The surface this nanobody covers on 5-carboxymethyl-2-hydroxymuconate isomerase, a bacterial enzyme, is largely helical, with acidic side chains set among polar and nonpolar ones. All structures and outcomes here are computed, and none is measured.

Target sequence: MPHLQLDHSTTVSIKPLLELLTEEFCQIKTIDPASVKSYSRPAEHYIPGNSAPTQFIHLAVCLLEGRNPDTLQEISDRLYAIGTEYIESHAQLPVSWTLEIREMNHPTYRKSTTG

Starting nanobody: QVQLQESGGGLVQAGGSLRLSCTVSGRTDDIRALGWFRQAAGKGREFVAAMRLLGSRTYHTDSVKGRFTISKDSAKNTMYLQMNSLKPEDTAVYYCAHIDRPGNFFEEEYYDNWGQGTQVTVSS

Modelled complex:
Amino acid sequence: MPHLQLDHSTTVSIKPLLELLTEEFCQIKTIDPASVKSYSRPAEHYIPGNSAPTQFIHLAVCLLEGRNPDTLQEISDRLYAIGTEYIESHAQLPVSWTLEIREMNHPTYRKSTTG
Amino acid sequence: QVQLQESGGGLVQAGGSLRLSCTVSGRTDDIRALGWFRQAAGKGREFVAAMRLLGSRTYHTDSVKGRFTISKDSAKNTMYLQMNSLKPEDTAVYYCAHIDRPGNFFEEEYYDNWGQGTQVTVSS
């Protein structure tokens, strides 16, 4: 059920970053790799704040609720480290790099495979 | 197709060391990670260690942390498992394997191909 949503406006190559983030996420004990959906979304327009970097990358980690806080912190720390290392190695211009975890409401979540 | 060949097994006394090698050949461009598993007599195959080829991150089962180190020599297309402070319970056939797509490195079902194995025997 997890979604890794990578929003961006950047010259940094995004597909390898998404692959690295997905690989690390799949190593976390409570994550079933078969259930993970990872995708990137380029921003059509980006208006940075005054004096802010002109590029951004944002990762939203969408998970069903119910994991303890230590596990959420582990996910945040491990994925943020991957993105930081990648961006530092590949960016030619400053990038605003952010990550958040979004917990999905369990009673309202629906899932099926159709077709 | 990827081919994997293990070497470096043998008989060693408890407290000793061995270095296993896994030579990788064939279509290696898609490999994302390499891993070591072991199978003791009468038991299932269990995870030992893995490394991601992009970046430098490594993974170990708890029972070998601090004793076993996984590494690679990219020029030789060879992964190593340095095994220190060996114990009789480390006795097993050791296999190397590869993953070509995202998956859980701790689970054998995600590995695409396997070597033939090399025996490690640790005597007391």
């Amino acid at each position: 059920m997890p979604h890794l949503q990578l929003d961006h406006s950047t010259t940094v190559s995004i597909k390898p970053l998404l692959e690295l983030l997905t690989e690390e996420f799949c190593q976390i004990k409570t994550i079933d790799p078969a259930s993970v959906k990872s995708y990137s979304r380029p921003a059509e327009h980006y208006i940075p704040g005054n004096s802010a970097p002109t590029q951004f990358i944002h990762l939203a980690v969408c998970l069903l609720e119910g994991r303890n806080p230590d596990t959420l912190q582990e996910i945040s720390d491990r994925l943020y480290a991957i993105g930081t290392e990648y961006i530092e190695s590949h960016a030619q211009l400053p990038v605003s790099w952010t990550l958040e975890i979004r917990e999905m409401n369990h009673p309202t979540y629906r899932k099926s495979t159709t077709g | 197709q990827v081919q994997l060949q293990e070497s470096g097994g043998g008989l060693v006394q408890a407290g000793g060391s061995l270095r296993l090698s896994c030579t990788v050949s064939g279509r290696t461009d898609d490999i994302r990670a390499l891993g070591w598993f072991r199978q003791a007599a009468g038991k299932g195959r269990e995870f030992v260690a893995a490394m991601r080829l992009l970046g430098s991150r490594t993974y170990h089962t708890d029972s070998v942390k601090g004793r076993f180190t996984i590494s690679k020599d990219s020029a030789k297309n060879t992964m190593y498992l340095q095994m220190n402070s060996l114990k009789p319970e480390d006795t097993a056939v050791y296999y190397c394997a590869h993953i070509d797509r995202p998956g859980n490195f701790f689970e054998e079902e995600y590995y695409d191909n396997w070597g033939q194995g090399t025996q490690v025997t640790v005597s007391s």

Numbering runs sequentially along each chain and follows no antibody scheme. The binder meets the target through its three variable loops: CDR1 with R32, CDR2 with R52, L54, R57 and Y59, and CDR3 with P102 to F105 and Y110. Each round makes substitutions in the parent sequence, meaning the best design up to that point.

## Round 1: R52W and G103H

In CDR2, R52 forms a salt bridge with target E24, lies against target L20 and hydrogen-bonds to that leucine's backbone. In CDR3, G103 makes a backbone hydrogen bond to target Q27. In the model, R52W and G103H render the binder less sticky toward the target. The variant has no reliable placement, so its contacts are unknown. Tryptophan cannot supply arginine's charge, and histidine may crowd a close backbone approach. Neither is kept.

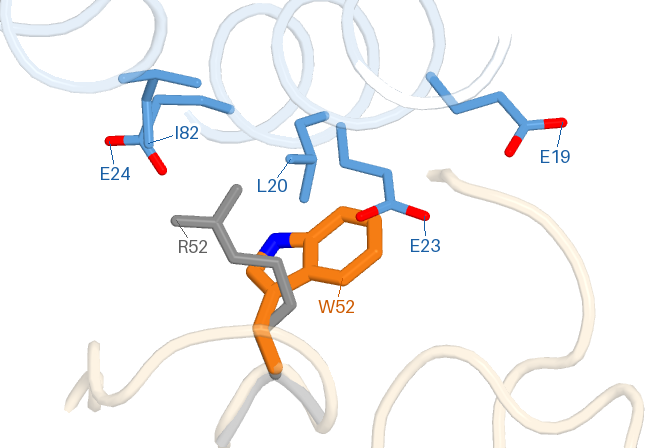
R52W, with the variant laid onto the parent's pose, beside target L20, E23 and E24; the old side chain is gray, the new one orange and target residues blue. These views use one predicted model apiece and draw its polar contacts as dashes; the description keeps to bonds found in a majority of the models.

## Round 2: R32N, R57Y and Y59S

Binder R32 rests on target E23 and pairs with its charge. R57 pairs with target E24 and touches I82, while Y59 hydrogen-bonds to E24 and lies on Q27. Provided R32N, R57Y and Y59S are present, the binder's hold is predicted to loosen. No dependable complex emerges. Removing positive charges that face glutamates is a plausible cause, though serine also lacks the tyrosine's reach. The parent sequence stays.

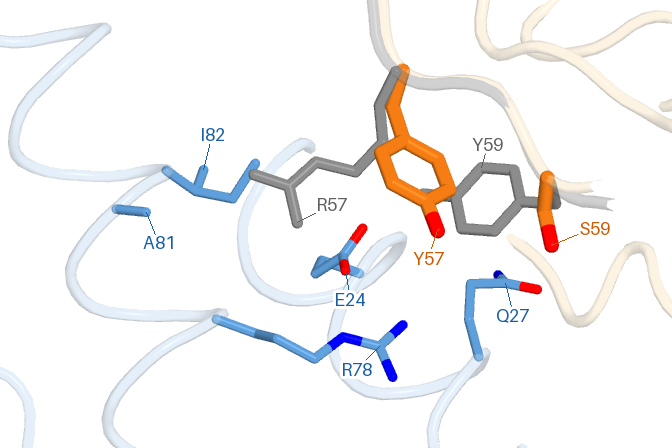
R57Y and Y59S, with the variant laid onto the parent's pose, near target E24, Q27 and I82.

## Round 3: R57G, P102D and Y110R

R57G removes the side chain that pairs with target E24. In CDR3, P102D replaces a proline lying on target T22, and Y110R a tyrosine lying on target P33. The variant is predicted to engage the target less strongly than the parent sequence. Its position is uncertain, but aspartate would bring negative charge toward an already acidic helix, and arginine may cover a proline less well than an aromatic ring does. All three are dropped.

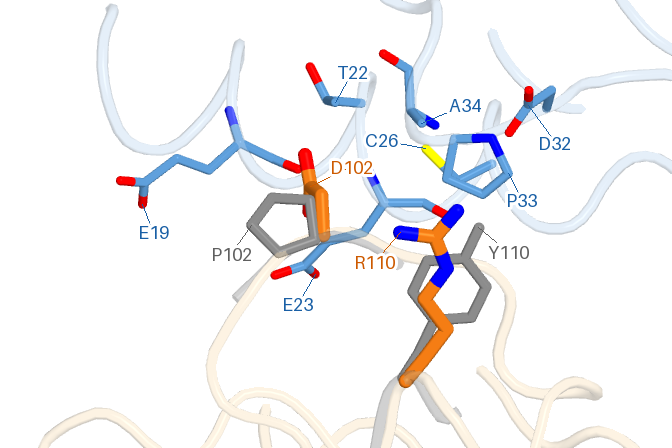
P102D and Y110R, with the variant laid onto the parent's pose, near target T22, E23 and P33.

## Round 4: R32Y and L54V

R32 is the CDR1 partner of target E23, and L54 in CDR2 makes a nonpolar contact with target L20. Together, R32Y and L54V reduce the binder's predicted stickiness. The model cannot place this variant with confidence. Tyrosine gives up the salt bridge, and the shorter valine may fall short of the target's leucine. The parent sequence is unchanged.

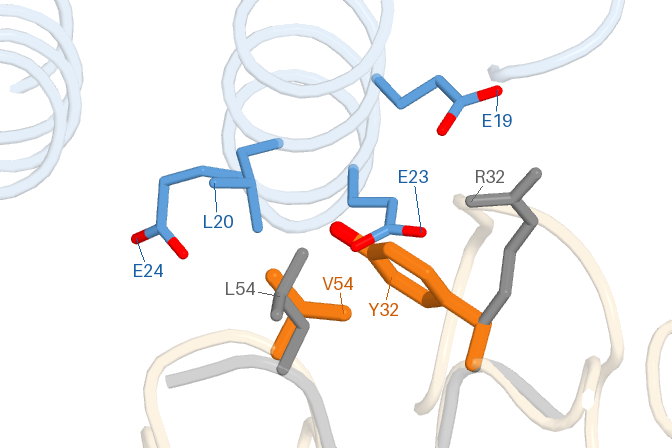
R32Y and L54V, with the variant laid onto the parent's pose, near target L20 and E23.

## Round 5: G103L and F106Y

Both CDR3 positions face target Q27: G103 bonds to it through the backbone, and F106 only grazes it. With G103L and F106Y present, the hold is expected to loosen. No trustworthy arrangement is found. Glycine permits backbone angles and close approaches that leucine does not, which makes G103L the likelier cause, although it is not tested alone. The pair is set aside.

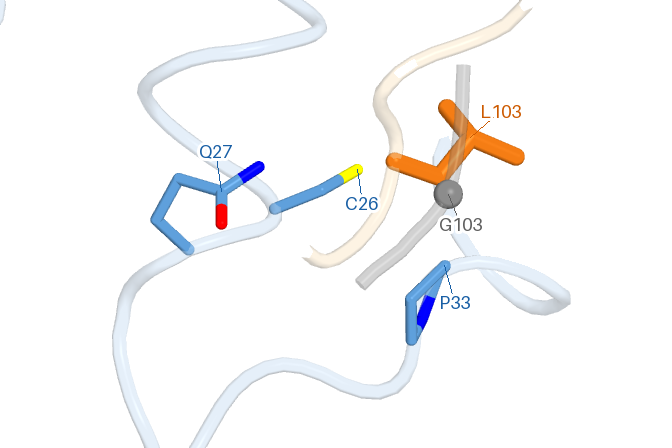
G103L near target C26, Q27 and P33.

## Round 6: L54T, N104Y and Y110W

In the parent sequence, L54 touches target L20, N104 hydrogen-bonds to the backbone of target C26, and Y110 covers target P33. The L54T, N104Y, Y110W variant engages the target less strongly in the prediction. Its contacts cannot be read reliably. Threonine offers less nonpolar surface than leucine, and the larger rings may not fit where CDR3 meets the target. None is carried forward.

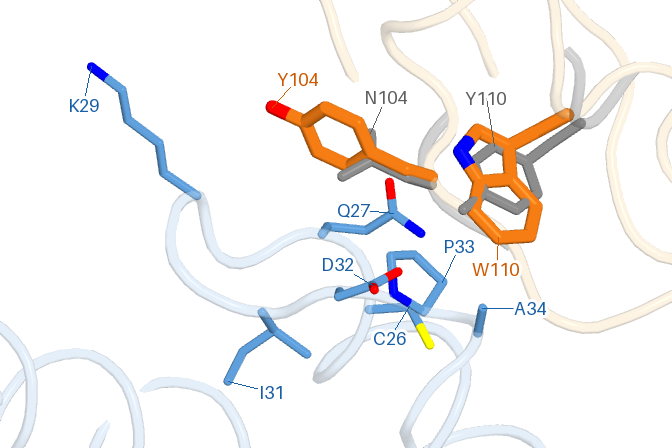
N104Y and Y110W near target C26, Q27 and P33.

## Round 7: L54W, R101K and F106Y

Binder L54 reaches only target L20. In CDR3, R101 has no consistent partner, and F106 brushes target Q27. In the model, L54W, R101K and F106Y render the binder far stickier.

W54 keeps the L20 contact and extends to target E85, Y86 and H90, whereas K101 and Y106 merely skim target E23 and Q27. Binder S56 gains a backbone hydrogen bond to E85, and R52 and F105 settle against E23 as R32 loses its packing there. The broad indole ring, spanning neighboring stretches of helix, is the likeliest source of the gain, though it is not isolated. This variant becomes the parent sequence.

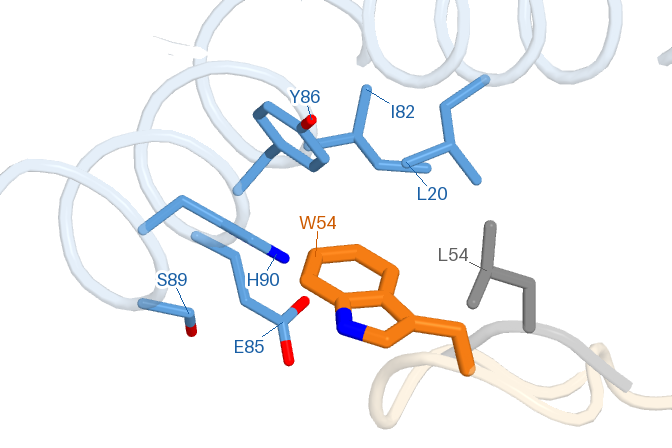
L54W among target L20, E85, Y86 and H90.

## Round 8: G55A, R57Y and Y106W

G55 in CDR2 lightly touches target E85, and Y106 does the same at target Q27. R57 pairs with target E24 but also lies near the like charge of target R78. Provided G55A, R57Y and Y106W are present, the predicted hold loosens sharply. The binder no longer takes a well-defined position. Any relief from R78 may be outweighed by losing the salt bridge, and alanine could strain the loop beside W54. All three are discarded.

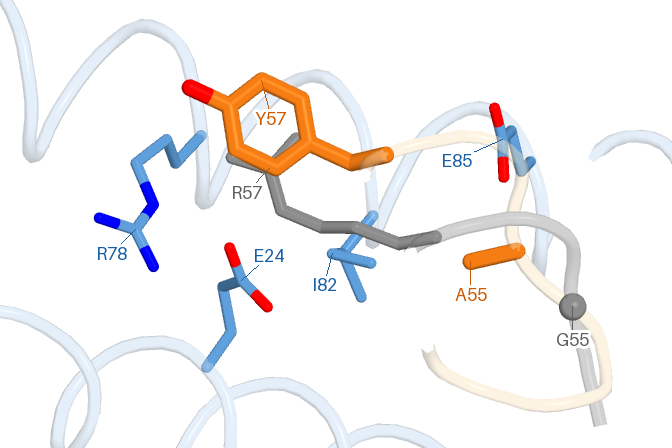
R57Y and G55A near target E24, R78 and E85.

## Round 9: R52Q, S56G and P102I

Binder R52 now pairs with target E23 and E24, S56 hydrogen-bonds to target E85, and P102 rests on E23. The R52Q, S56G, P102I variant is predicted to engage the target more strongly than the parent sequence.

Q52 retains a hydrogen bond to E23, and G56 makes no lasting contact. I102 spreads across target E19, T22 and E23, and binder R32 regains its packing on E23. Glutamates have nonpolar stems that isoleucine can cover, so better packing may offset the lost polar contacts. Credit cannot be divided among the three, and all enter the parent sequence.

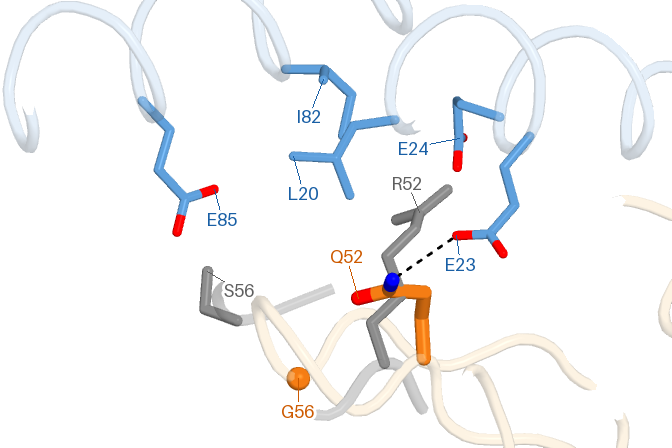
R52Q and S56G near target E23, E24 and E85.

## Round 10: Q52S, G103N and Y106Q

Q52 hydrogen-bonds to target E23, G103 bonds through its backbone to target Q27, and Y106 sits at the edge of Q27. Q52S, G103N and Y106Q make the binder less sticky in the prediction.

The local contacts look sound. S52 still bonds to E23, N103 keeps the backbone bond and touches target P33, Q106 bonds to the backbone of Q27, and N104 engages target C26. Elsewhere, however, R32 loses a salt bridge to target E19 and its packing on E23, and W54 leaves target L20. Gains in CDR3 seem to come at the other loops' expense. The parent sequence stays.

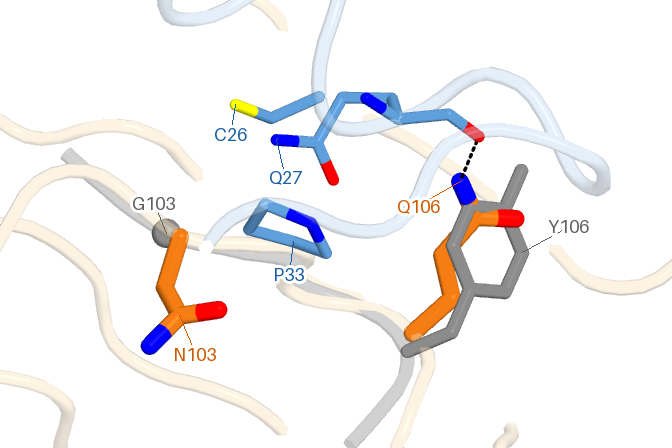
G103N and Y106Q near target C26, Q27 and P33.

## Round 11: R32N and Y59H

Binder R32 forms salt bridges with target E19 and E23. Y59 hydrogen-bonds to target E24 and lies against both E24 and Q27. With R32N and Y59H present, the hold is expected to loosen greatly. The placement becomes unreliable. Asparagine is short and neutral, so it probably cannot serve the glutamates, and histidine may not reach as far as the tyrosine hydroxyl. Neither is retained.

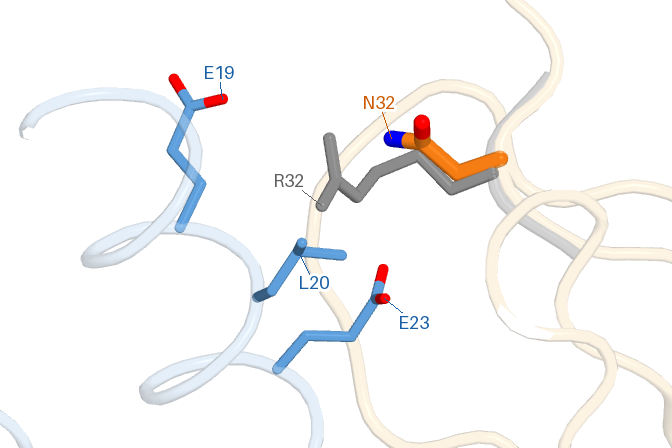
R32N, with the variant laid onto the parent's pose, near target E19, L20 and E23.

## Round 12: R32Y, N104G and Y110N

R32 pairs with target E19 and E23, N104 makes only glancing contact with target C26, Q27 and P33, and Y110 lies on P33. The R32Y, N104G, Y110N variant is predicted to engage the target far less strongly than the parent sequence. No firm binding mode appears. Every variant lacking R32 has fared worse, suggesting that its charge matters, but the loss of the ring at 110 could contribute too. The variant is dropped.

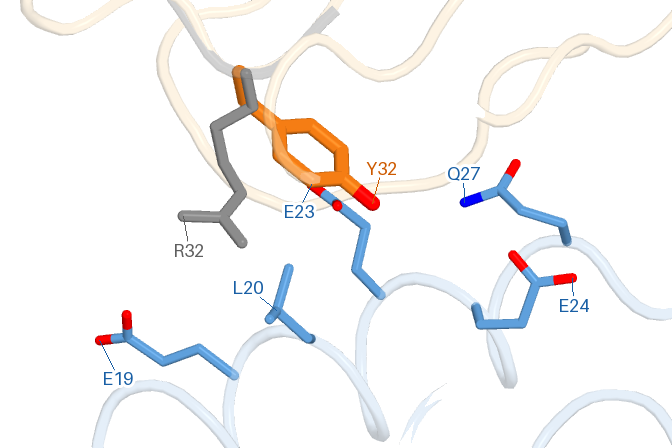
R32Y, with the variant laid onto the parent's pose, near target E19, E23 and Q27.

## Round 13: Y106R and Y110R

Of these CDR3 tyrosines, Y106 grazes target Q27 and Y110 rests on target P33. In the model, Y106R and Y110R render the binder much less sticky. The complex is too uncertain to inspect. Positive charge evidently does not help everywhere on this acidic surface, and the proline probably prefers a flat ring. Both tyrosines remain in the parent sequence.

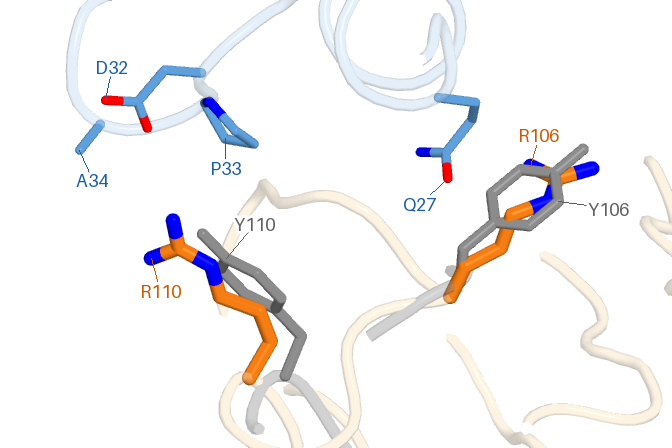
Y110R and Y106R near target Q27, D32 and P33.

## Round 14: Y59F, G103S and Y110R

Y59 hydrogen-bonds to target E24, the G103 backbone bonds to target Q27, and Y110 covers target P33. Provided Y59F, G103S and Y110R are present, the modelled hold loosens greatly.

The binder shifts. F59 and R110 have no stable partners, and S103 only brushes Q27. R32 trades its E19 salt bridge and E23 packing for contact with target L20, Q52 moves from target E23 to E24, and W54 picks up target S89. The missing hydroxyl at 59 and the altered CDR3 plausibly remove contacts that fix the binder's orientation. Nothing is carried forward.

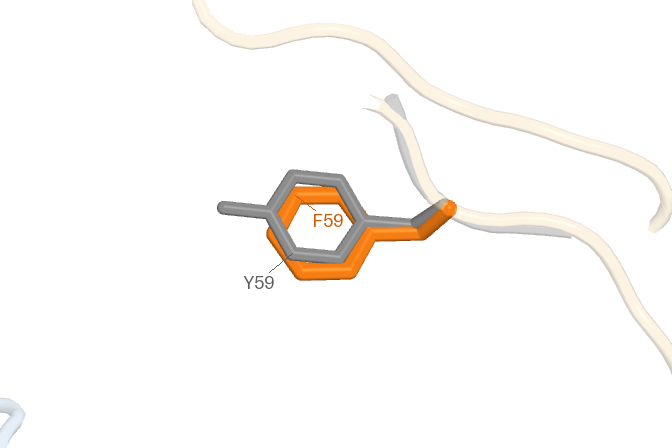
Y59F, with the old binder laid onto the new pose and no target residue close enough to be drawn.

## Round 15: W54R and Y110V

Binder W54 spans target L20, E85, Y86 and H90, and Y110 lies on target P33. The W54R, Y110V variant is predicted to engage the target far less strongly than the parent sequence.

R54 keeps L20, touches target P16 and pairs with target E19, but abandons E85, Y86 and H90. V110 has no regular contact, while binder R32 and F105 lose packing on target E23 and I102 loses it on E19. A new salt bridge apparently cannot repay so much lost surface. The parent sequence stands.

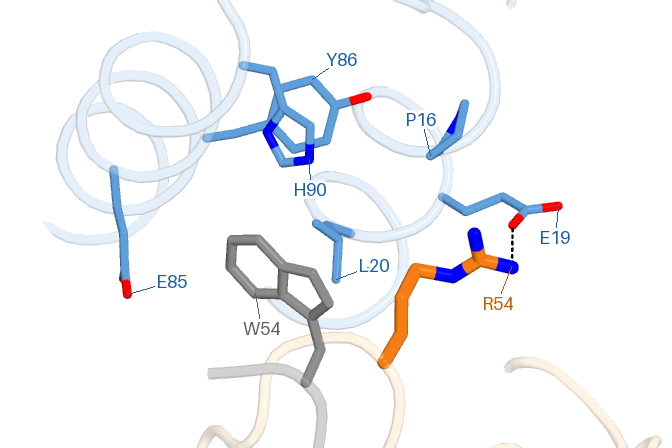
W54R among target P16, E19, L20, E85, Y86 and H90.

## Round 16: Q52R and E107K

Q52 hydrogen-bonds to target E23, while E107 in CDR3 has no persistent contact. Q52R and E107K render the binder stickier in the prediction.

The restored R52 lies against E23 and forms a salt bridge with target E24. K107 also lacks a steady partner, although reversing the charge there could improve long-range attraction to the acidic helix. The result hints that round 9 gained in spite of R52Q, but neither round isolates position 52. Both substitutions are kept.

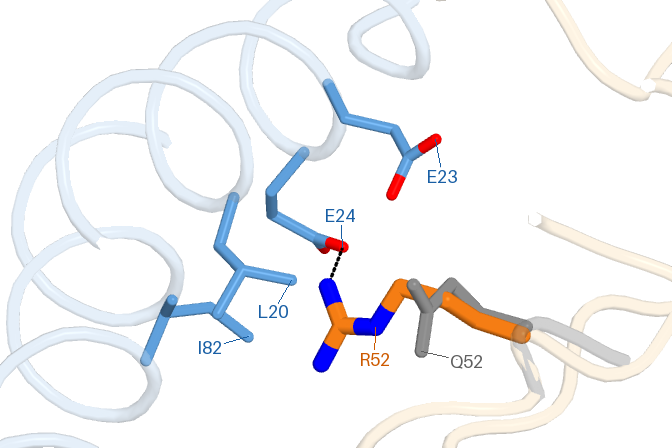
Q52R near target L20, E23, E24 and I82.

## What the target asks of a binder

The best design is the round 16 variant, which differs from the start by L54W, S56G, R101K, P102I, F106Y and E107K. Its predicted binding is far stronger than the start's, and its interface is modelled with confidence.

Final sequence: QVQLQESGGGLVQAGGSLRLSCTVSGRTDDIRALGWFRQAAGKGREFVAAMRLWGGRTYHTDSVKGRFTISKDSAKNTMYLQMNSLKPEDTAVYYCAHIDKIGNFYKEEYYDNWGQGTQVTVSS

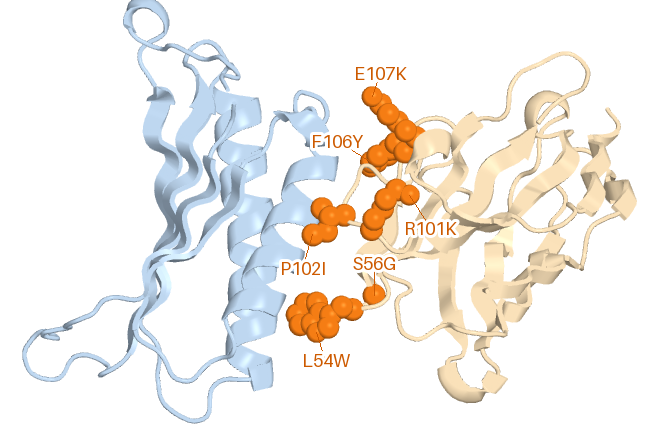
The whole final complex, with the target pale blue, the binder pale orange and side chains that differ from the start as orange spheres.

The predictions favor long, positive side chains facing the target's glutamates: binder R32 at E19 and E23, and R52 and R57 at E24, where Y59 adds a hydrogen bond. They favor a large aromatic at binder position 54, covering target L20, E85 and Y86, and a nonpolar side chain such as isoleucine at 102, across target E19, T22 and E23. The backbones of binder G103 and F105 bond to target Q27, with F105 also packing on E23 and Q27, and binder Y110 covers target P33.

Because substitutions always come in groups, each preference remains an inference. The predictions disfavor removing the charge at binder position 32 or 57, putting a small or charged residue at 54 or an acid at 102, adding a side chain at 103, and replacing the tyrosine at 59 or 110. New polar contacts are not expected to help when they cost packing elsewhere.